User: The target is the bacterial RNA-binding protein KhpA: MEDAMLEFIEQAIKLLVDKPDEVNVDVVETEQRLIYELTVGEGDYGKVIGKQGRNISALRTLVFAINAKEGGKRARLDVID

The starting nanobody, numbered sequentially along its chain, is: QVQLVESGGGLVQPGGSLRLSCVDSRSLSSVDESNWYRQAPGKERELVAALLNNGFTNYADSVKGRFTISRDNAKNTVYLQMRDLKPEDTAVYYCNLESWFNPADDPWGQGTQVTVSS

Folding the sequences together gives this model.
């Protein structure tokens, strides 16, 4: 089954980082949430987070909006460090 | 330990209204997502409504147009306004407040019972 949210997260992050080939998103399902676990290459964590968390907050805002439109279990984006 | 309290539940007739409240001892200014879930007997807990800090909302299809989530930062309170209540809305309602940067302590409250029956 194709996961449009996973593809969106991957493509957005690949555009923000220096090592796009090292971007990986795993999906973990719990009772309440679909958790998209993002990992990036060394040195790219700060580019994902952005100054004062601005980049990751913007991405999480879009994840919320997309999830609300698609329906289903609530999505959450976690950045694994 | 318990920092989050739901209230406002009760027994109501079909077509009635209730407003649930959720109060956290911590400031809502640090809360990114405010959520209401419900759990009916024999069913899994399901999302009812969610409110993002920028005003975006997510509602379960079964409550769209009838329920409204809101928050009052001055009162540190999240609300769920329920209108046109139906027997299928009978459940324990739970509030959940999430902080994206301090997630270690995203508590659940005890819940508040809503019973819709003639």
């Amino acid at each position: 089954m194709e996961d449009a949210m996973l593809e969106f997260i991957e493509q957005a992050i690949k555009l923000l980082v220096d090592k796009p080939d090292e971007v990986n998103v795993d999906v973990v399902e719990t009772e309440q949430r679909l958790i998209y676990e993002l990992t990036v290459g060394e040195g790219d964590y700060g580019k994902v987070i952005g100054k004062q968390g601005r980049n990751i907050s913007a991405l999480r805002t879009l994840v919320f909006a997309i999830n609300a439109k698609e329906g289903g279990k609530r999505a959450r984006l976690d950045v694994i460090d | 330990q318990v920092q989050l309290v739901e209230s406002g539940g009760g027994l109501v007739q079909p077509g009635g209204s209730l407003r649930l409240s959720c109060v956290d001892s911590r400031s809502l200014s640090s809360v990114d997502e405010s959520n209401w879930y419900r759990q009916a007997p024999g069913k899994e807990r399901e999302l009812v409504a969610a409110l993002l800090n920028n005003g975006f909302t997510n509602y379960a299809d079964s409550v769209k147009g009838r329920f409204t989530i809101s928050r009052d930062n001055a009162k540190n309170t999240v609300y769920l306004q329920m209108r046109d209540l139906k027997p299928e809305d009978t459940a324990v309602y739970y509030c959940n407040l999430e902080s994206w940067f301090n997630p270690a302590d995203d508590p659940w409250g005890q819940g508040t019972q809503v019973t819709v029956s003639s």

Every structure and outcome here is computed, by comparing predicted interfaces, rather than measured.

Is W to F at position 100 of the binder tolerated without loss of affinity?

Advisor: No, predicted affinity falls. W100 rests against the target's S57 and R60, and the mutant cannot be placed reliably. The smaller ring probably covers too little of that helix.

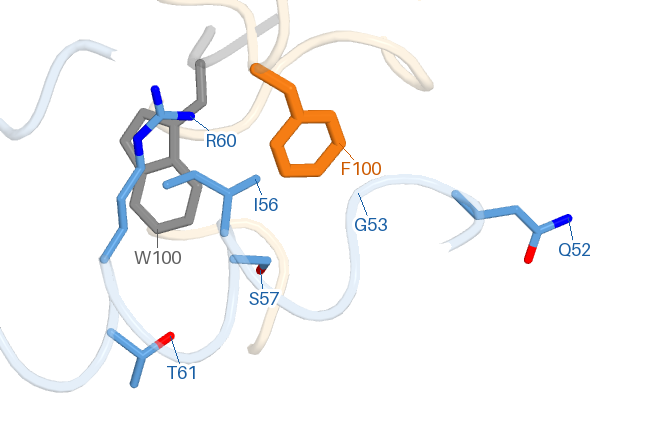
W to F at position 100, with the old side chain gray, the new one orange and target residues, including S57 and R60, blue. Throughout, dashed lines are the polar contacts of just the one model drawn; the text follows the consensus of the predictions, so the two can differ.

User: Would you keep or drop E to W at position 33?

Advisor: Drop it; predicted binding suffers badly. E33 forms salt bridges with the target's R33 and R74. Tryptophan cannot supply that charge, which may be why no dependable pose emerges.

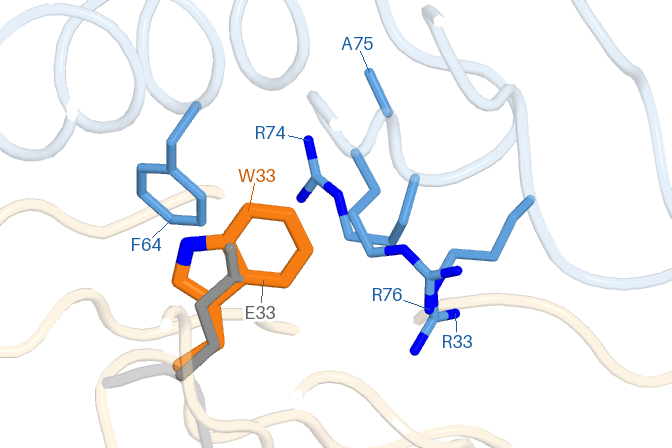
E to W at position 33, beside target R33, F64 and R74.

User: How would you describe the impact of F to L at position 56?

Advisor: Positive, most likely, and this mutant becomes the current lead. F56 touches the target's F64 and A65, while leucine keeps only F64. The contacts do not explain the predicted gain.

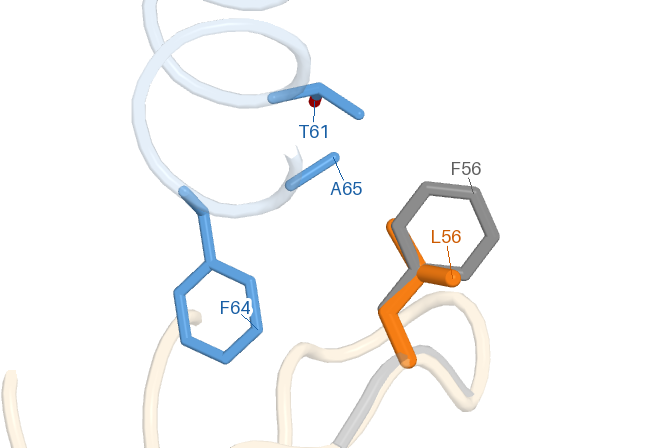
F to L at position 56, beside target F64 and A65.

User: Which way would W to H at position 100, with F to Y at position 101, move binding?

Advisor: Sharply downward, in the prediction. W100 meets target S57 and R60, and F101 meets target I56, but the mutant has no trustworthy pose. Both replacements are more polar, and either could be responsible.

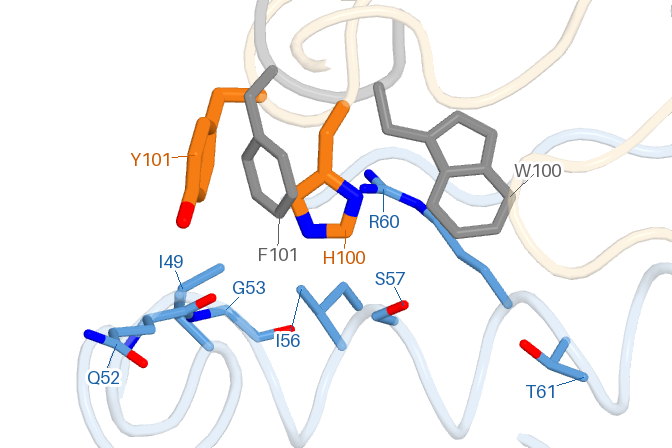
W to H at position 100 and F to Y at position 101, near target I56, S57 and R60.

User: Is A to E at position 50 tolerated alongside W to D at position 100?

Advisor: No, predicted affinity drops steeply, and the binder's placement becomes uncertain. A50 lies against target F64, where burying a charge is probably costly. Aspartate also removes the broad ring covering target S57 and R60.

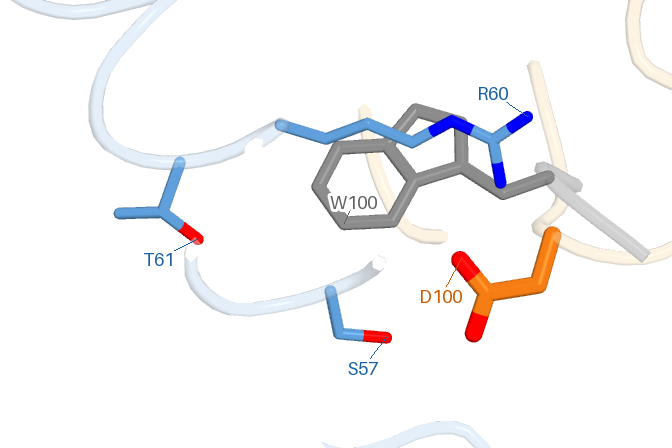
W to D at position 100, overlaid on the earlier pose near target S57 and R60.

User: Would you keep A to M at position 50 with L to V at position 52?

Advisor: Drop it; modelled binding suffers greatly. Both original residues sit against target F64, and the mutant finds no convincing pose. Lengthening one side chain and shortening the other may spoil the fit around that ring.

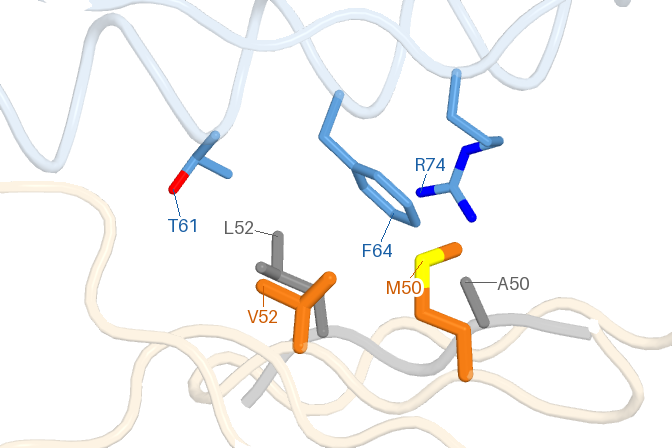
A to M at position 50 and L to V at position 52, around target F64.

User: What is the impact of F to G at position 101 with N to G at position 102?

Advisor: Positive, by prediction, and both join the current lead. F101 touches target I56, while N102 has no lasting partner. With two glycines the pose shifts, and the backbones of G101 and G102 hydrogen-bond to target D78 and R76, respectively. Glycine's flexibility plausibly lets CDR3 settle along this target strand, though neither substitution can be credited alone.

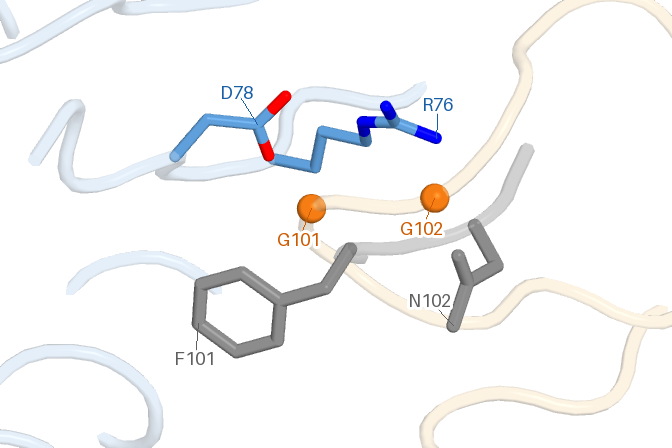
F to G at position 101 and N to G at position 102, overlaid in the new pose by target R76 and D78.

User: Where would N to M at position 35, with W to L at position 100, move binding?

Advisor: Downward, as modelled. M35 makes fuller contact with target R74 than asparagine does. However, W100 now spans target R60, V63, R76 and L77, whereas leucine only grazes R60, and G101 loses its bond to target D78. Those losses probably outweigh the gain.

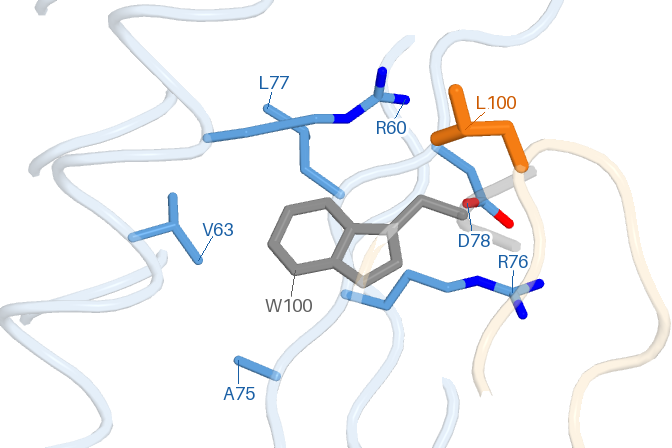
W to L at position 100, among target R60, V63, R76 and L77.

User: Is P to N at position 103 tolerated?

Advisor: No, computed affinity is lower. Proline only brushes target R76, and asparagine finds no steady partner. Packing elsewhere is lost, including W100 against target V63, so proline's rigidity may help shape the loop.

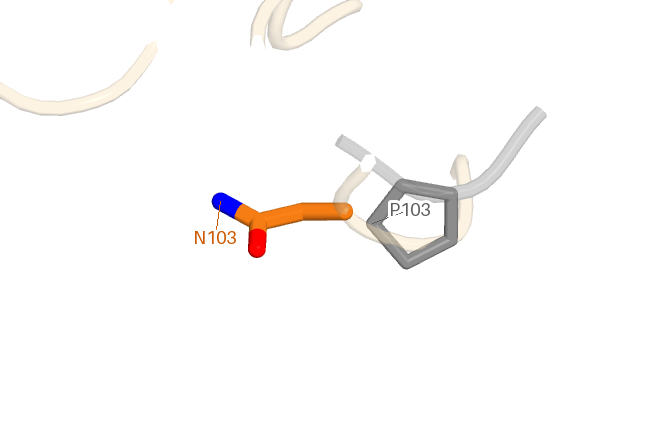
P to N at position 103, overlaid in the new pose, with no target residue near enough to draw.

User: Keep or drop N to F at position 54?

Advisor: Keep it; predicted binding improves, making this the current lead. N54's hydrogen bond to target T61 gives way to a ring lying against target S57 and R60. That helix surface seems to reward broad packing more than a single polar link.

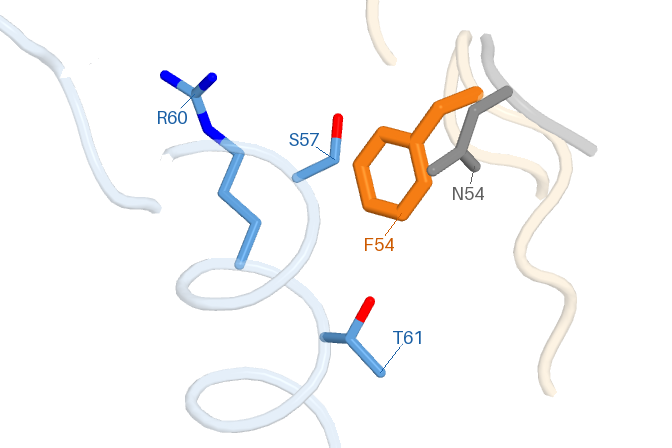
N to F at position 54, overlaid in the new pose by target S57, R60 and T61.

User: How would you describe W to E at position 100 with P to Y at position 103?

Advisor: Strongly negative, most likely. W100 leans on target R60 and R76, P103 skims the latter, and the mutant has no reliable pose. Glutamate might seem to suit arginines, but in this pairing its charge apparently cannot make up for what is removed.

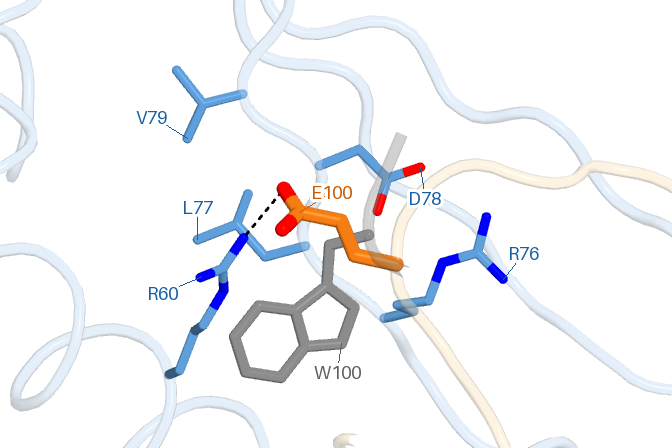
W to E at position 100, near target R60, R76 and D78.

User: In what direction would F to G at position 54 move binding?

Advisor: Downward, in the prediction. Glycine has no side chain to lay against target S57 and R60, which supports the idea that the ring's packing matters.

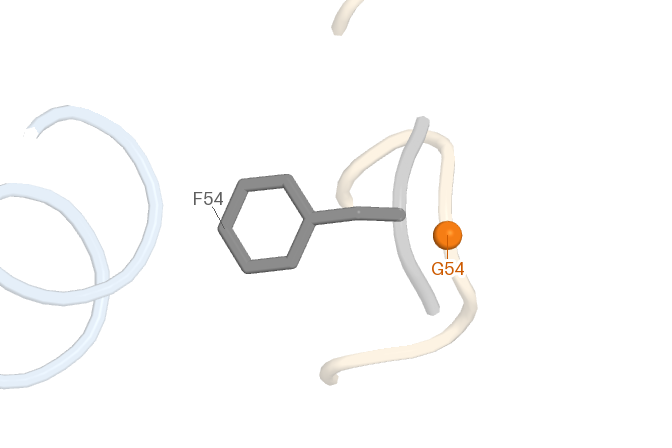
F to G at position 54, overlaid in the new pose, with no target residue near enough to draw.

User: Is S to R at position 99 tolerated?

Advisor: No, expected affinity falls sharply. Serine scarcely reaches target R76, while R99 makes backbone hydrogen bonds with target R60 and R76. Yet the pose shifts, and both F54 and W100 lose their packing against target R60. The new polar links, including salt bridges from binder D32, appear to be poor compensation.

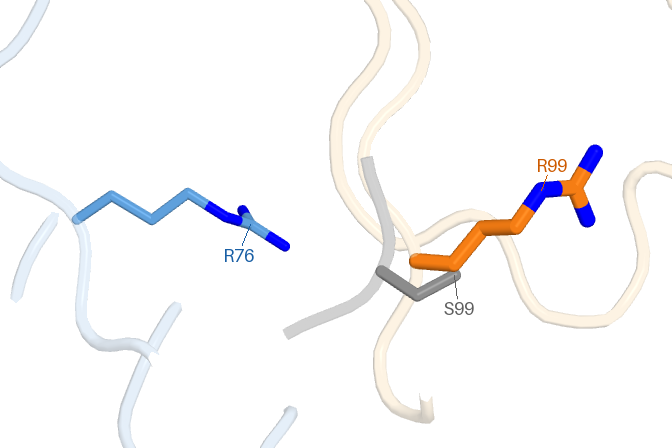
S to R at position 99, overlaid in the new pose by target R76.

User: Would you keep D to L at position 105?

Advisor: Drop it; predicted binding suffers severely, with no credible pose. Despite the like charge of target E31 nearby, D105 hydrogen-bonds to target T30 and the backbone of E31 and Q32. Leucine's side chain cannot, so a loop anchor is probably lost.

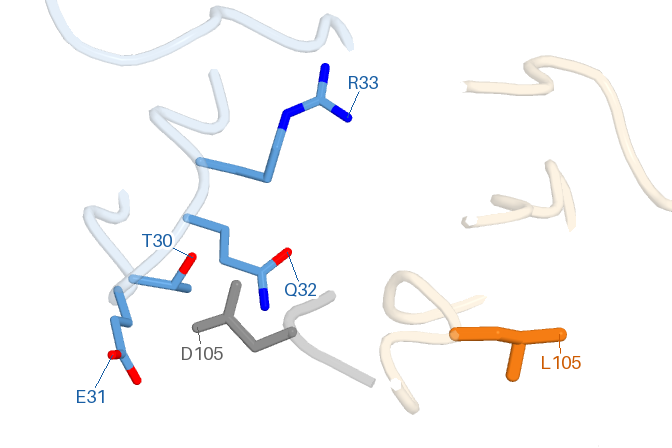
D to L at position 105, overlaid on the earlier pose by target T30, E31 and Q32.

User: What is the impact of G to A at position 101?

Advisor: Very negative, by prediction. The backbone hydrogen bond to target D78 disappears, and alanine makes no stable contact. Even a methyl group may obstruct the conformation this loop needs.

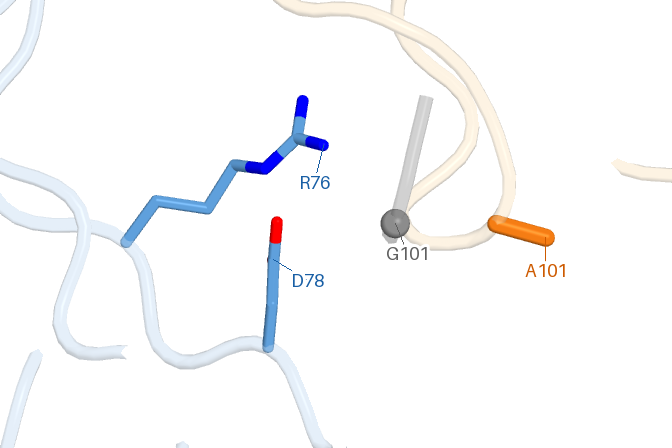
G to A at position 101, near target R76 and D78.

User: Which way would L to F at position 56, with N to W at position 58, move binding?

Advisor: Upward, as modelled, and both enter the current lead. F56 touches target T61 and F64 just as leucine does, while W58 reaches target A68 in addition to the F64 that asparagine meets. Wider nonpolar coverage of the helix may explain the gain, but the two effects cannot be separated.

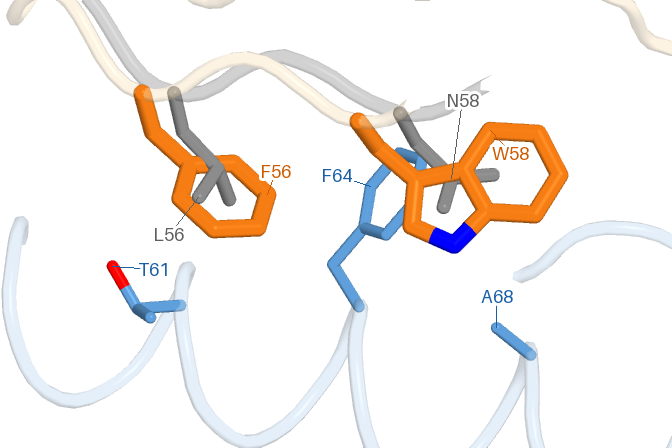
L to F at position 56 and N to W at position 58, along target T61, F64 and A68.

User: Is L to F at position 52 tolerated with F to L at position 54?

Advisor: No, much predicted affinity is lost. Position 52 still contacts target F64, but L54 gives up target R60 and hardly reaches S57. Reduced coverage there, crowding at position 52, or both could be responsible.

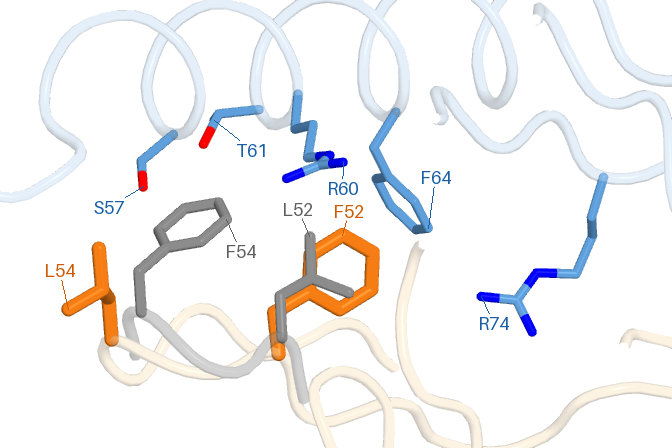
L to F at position 52 and F to L at position 54, near target S57, R60 and F64.

User: Keep or drop F to T at position 54 with S to T at position 99?

Advisor: Drop it; computed binding suffers heavily. T54 trades packing against target S57 and R60 for a hydrogen bond to T61, and T99 gains a backbone bond with target R60. The binder repositions, pulling W100 off target R60 and W58 off A68. Again, polar contacts seem unable to replace aromatic ones.

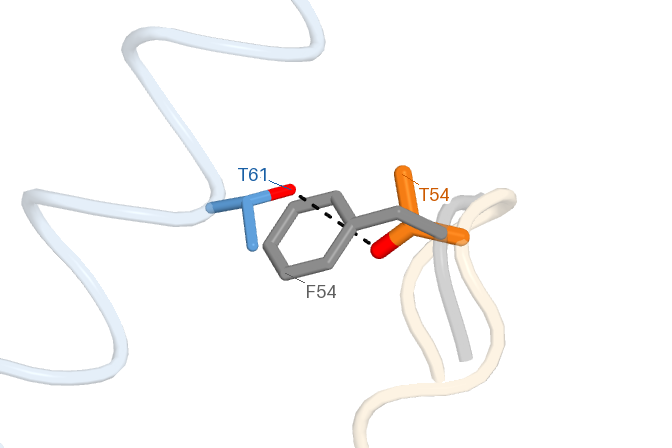
F to T at position 54, overlaid in the new pose by target T61.

User: How would you describe F to N at position 54?

Advisor: Negative, most likely. Asparagine hydrogen-bonds to target S57 and T61, yet this appears to be worth less than the ring's contact with S57 and R60.

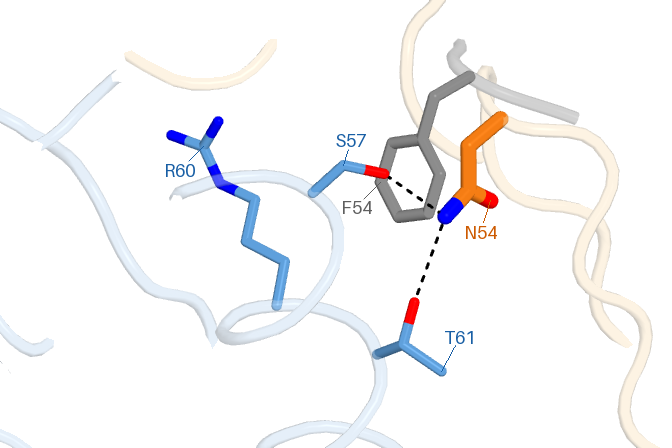
F to N at position 54, beside target S57, R60 and T61.

User: Which design is best overall, and what does this target want from a binder?

Advisor: The best design, predicted to bind far better than the start, is: QVQLVESGGGLVQPGGSLRLSCVDSRSLSSVDESNWYRQAPGKERELVAALLNFGFTWYADSVKGRFTISRDNAKNTVYLQMRDLKPEDTAVYYCNLESWGGPADDPWGQGTQVTVSS

It carries N to F at position 54, N to W at position 58, F to G at position 101 and N to G at position 102. Position 56 is back to F.

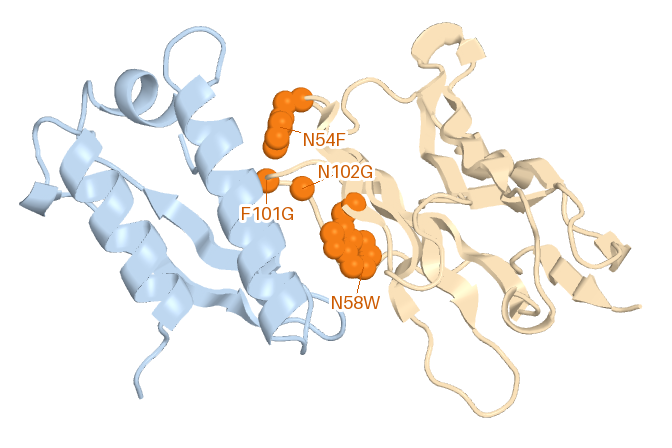
The final complex, with the target pale blue, the binder pale orange and side chains that differ from the start as orange spheres.

The predictions favor a nonpolar CDR2 over the target's helix: F54 against target S57 and R60, with A50, L52, F56 and W58 around target F64. Leucine also serves at position 56. In CDR3, they favor W100 against target R60 and R76, glycines at 101 and 102 for backbone bonds to the target strand, and proline at 103. Acidic side chains suit three positions: E33 pairs with target R33 and R74, E98 with target R33 and R76, and D105 holds the target loop from T30 to Q32.

They disfavor smaller or polar replacements for F54 and W100, even a methyl side chain at 101, hydrophobic replacements for E33 or D105, and arginine at 99. Larger residues at 50 also fare poorly, though they appear only in paired substitutions. Extra hydrogen bonds bring no predicted benefit when they come at the expense of F54's or W100's packing.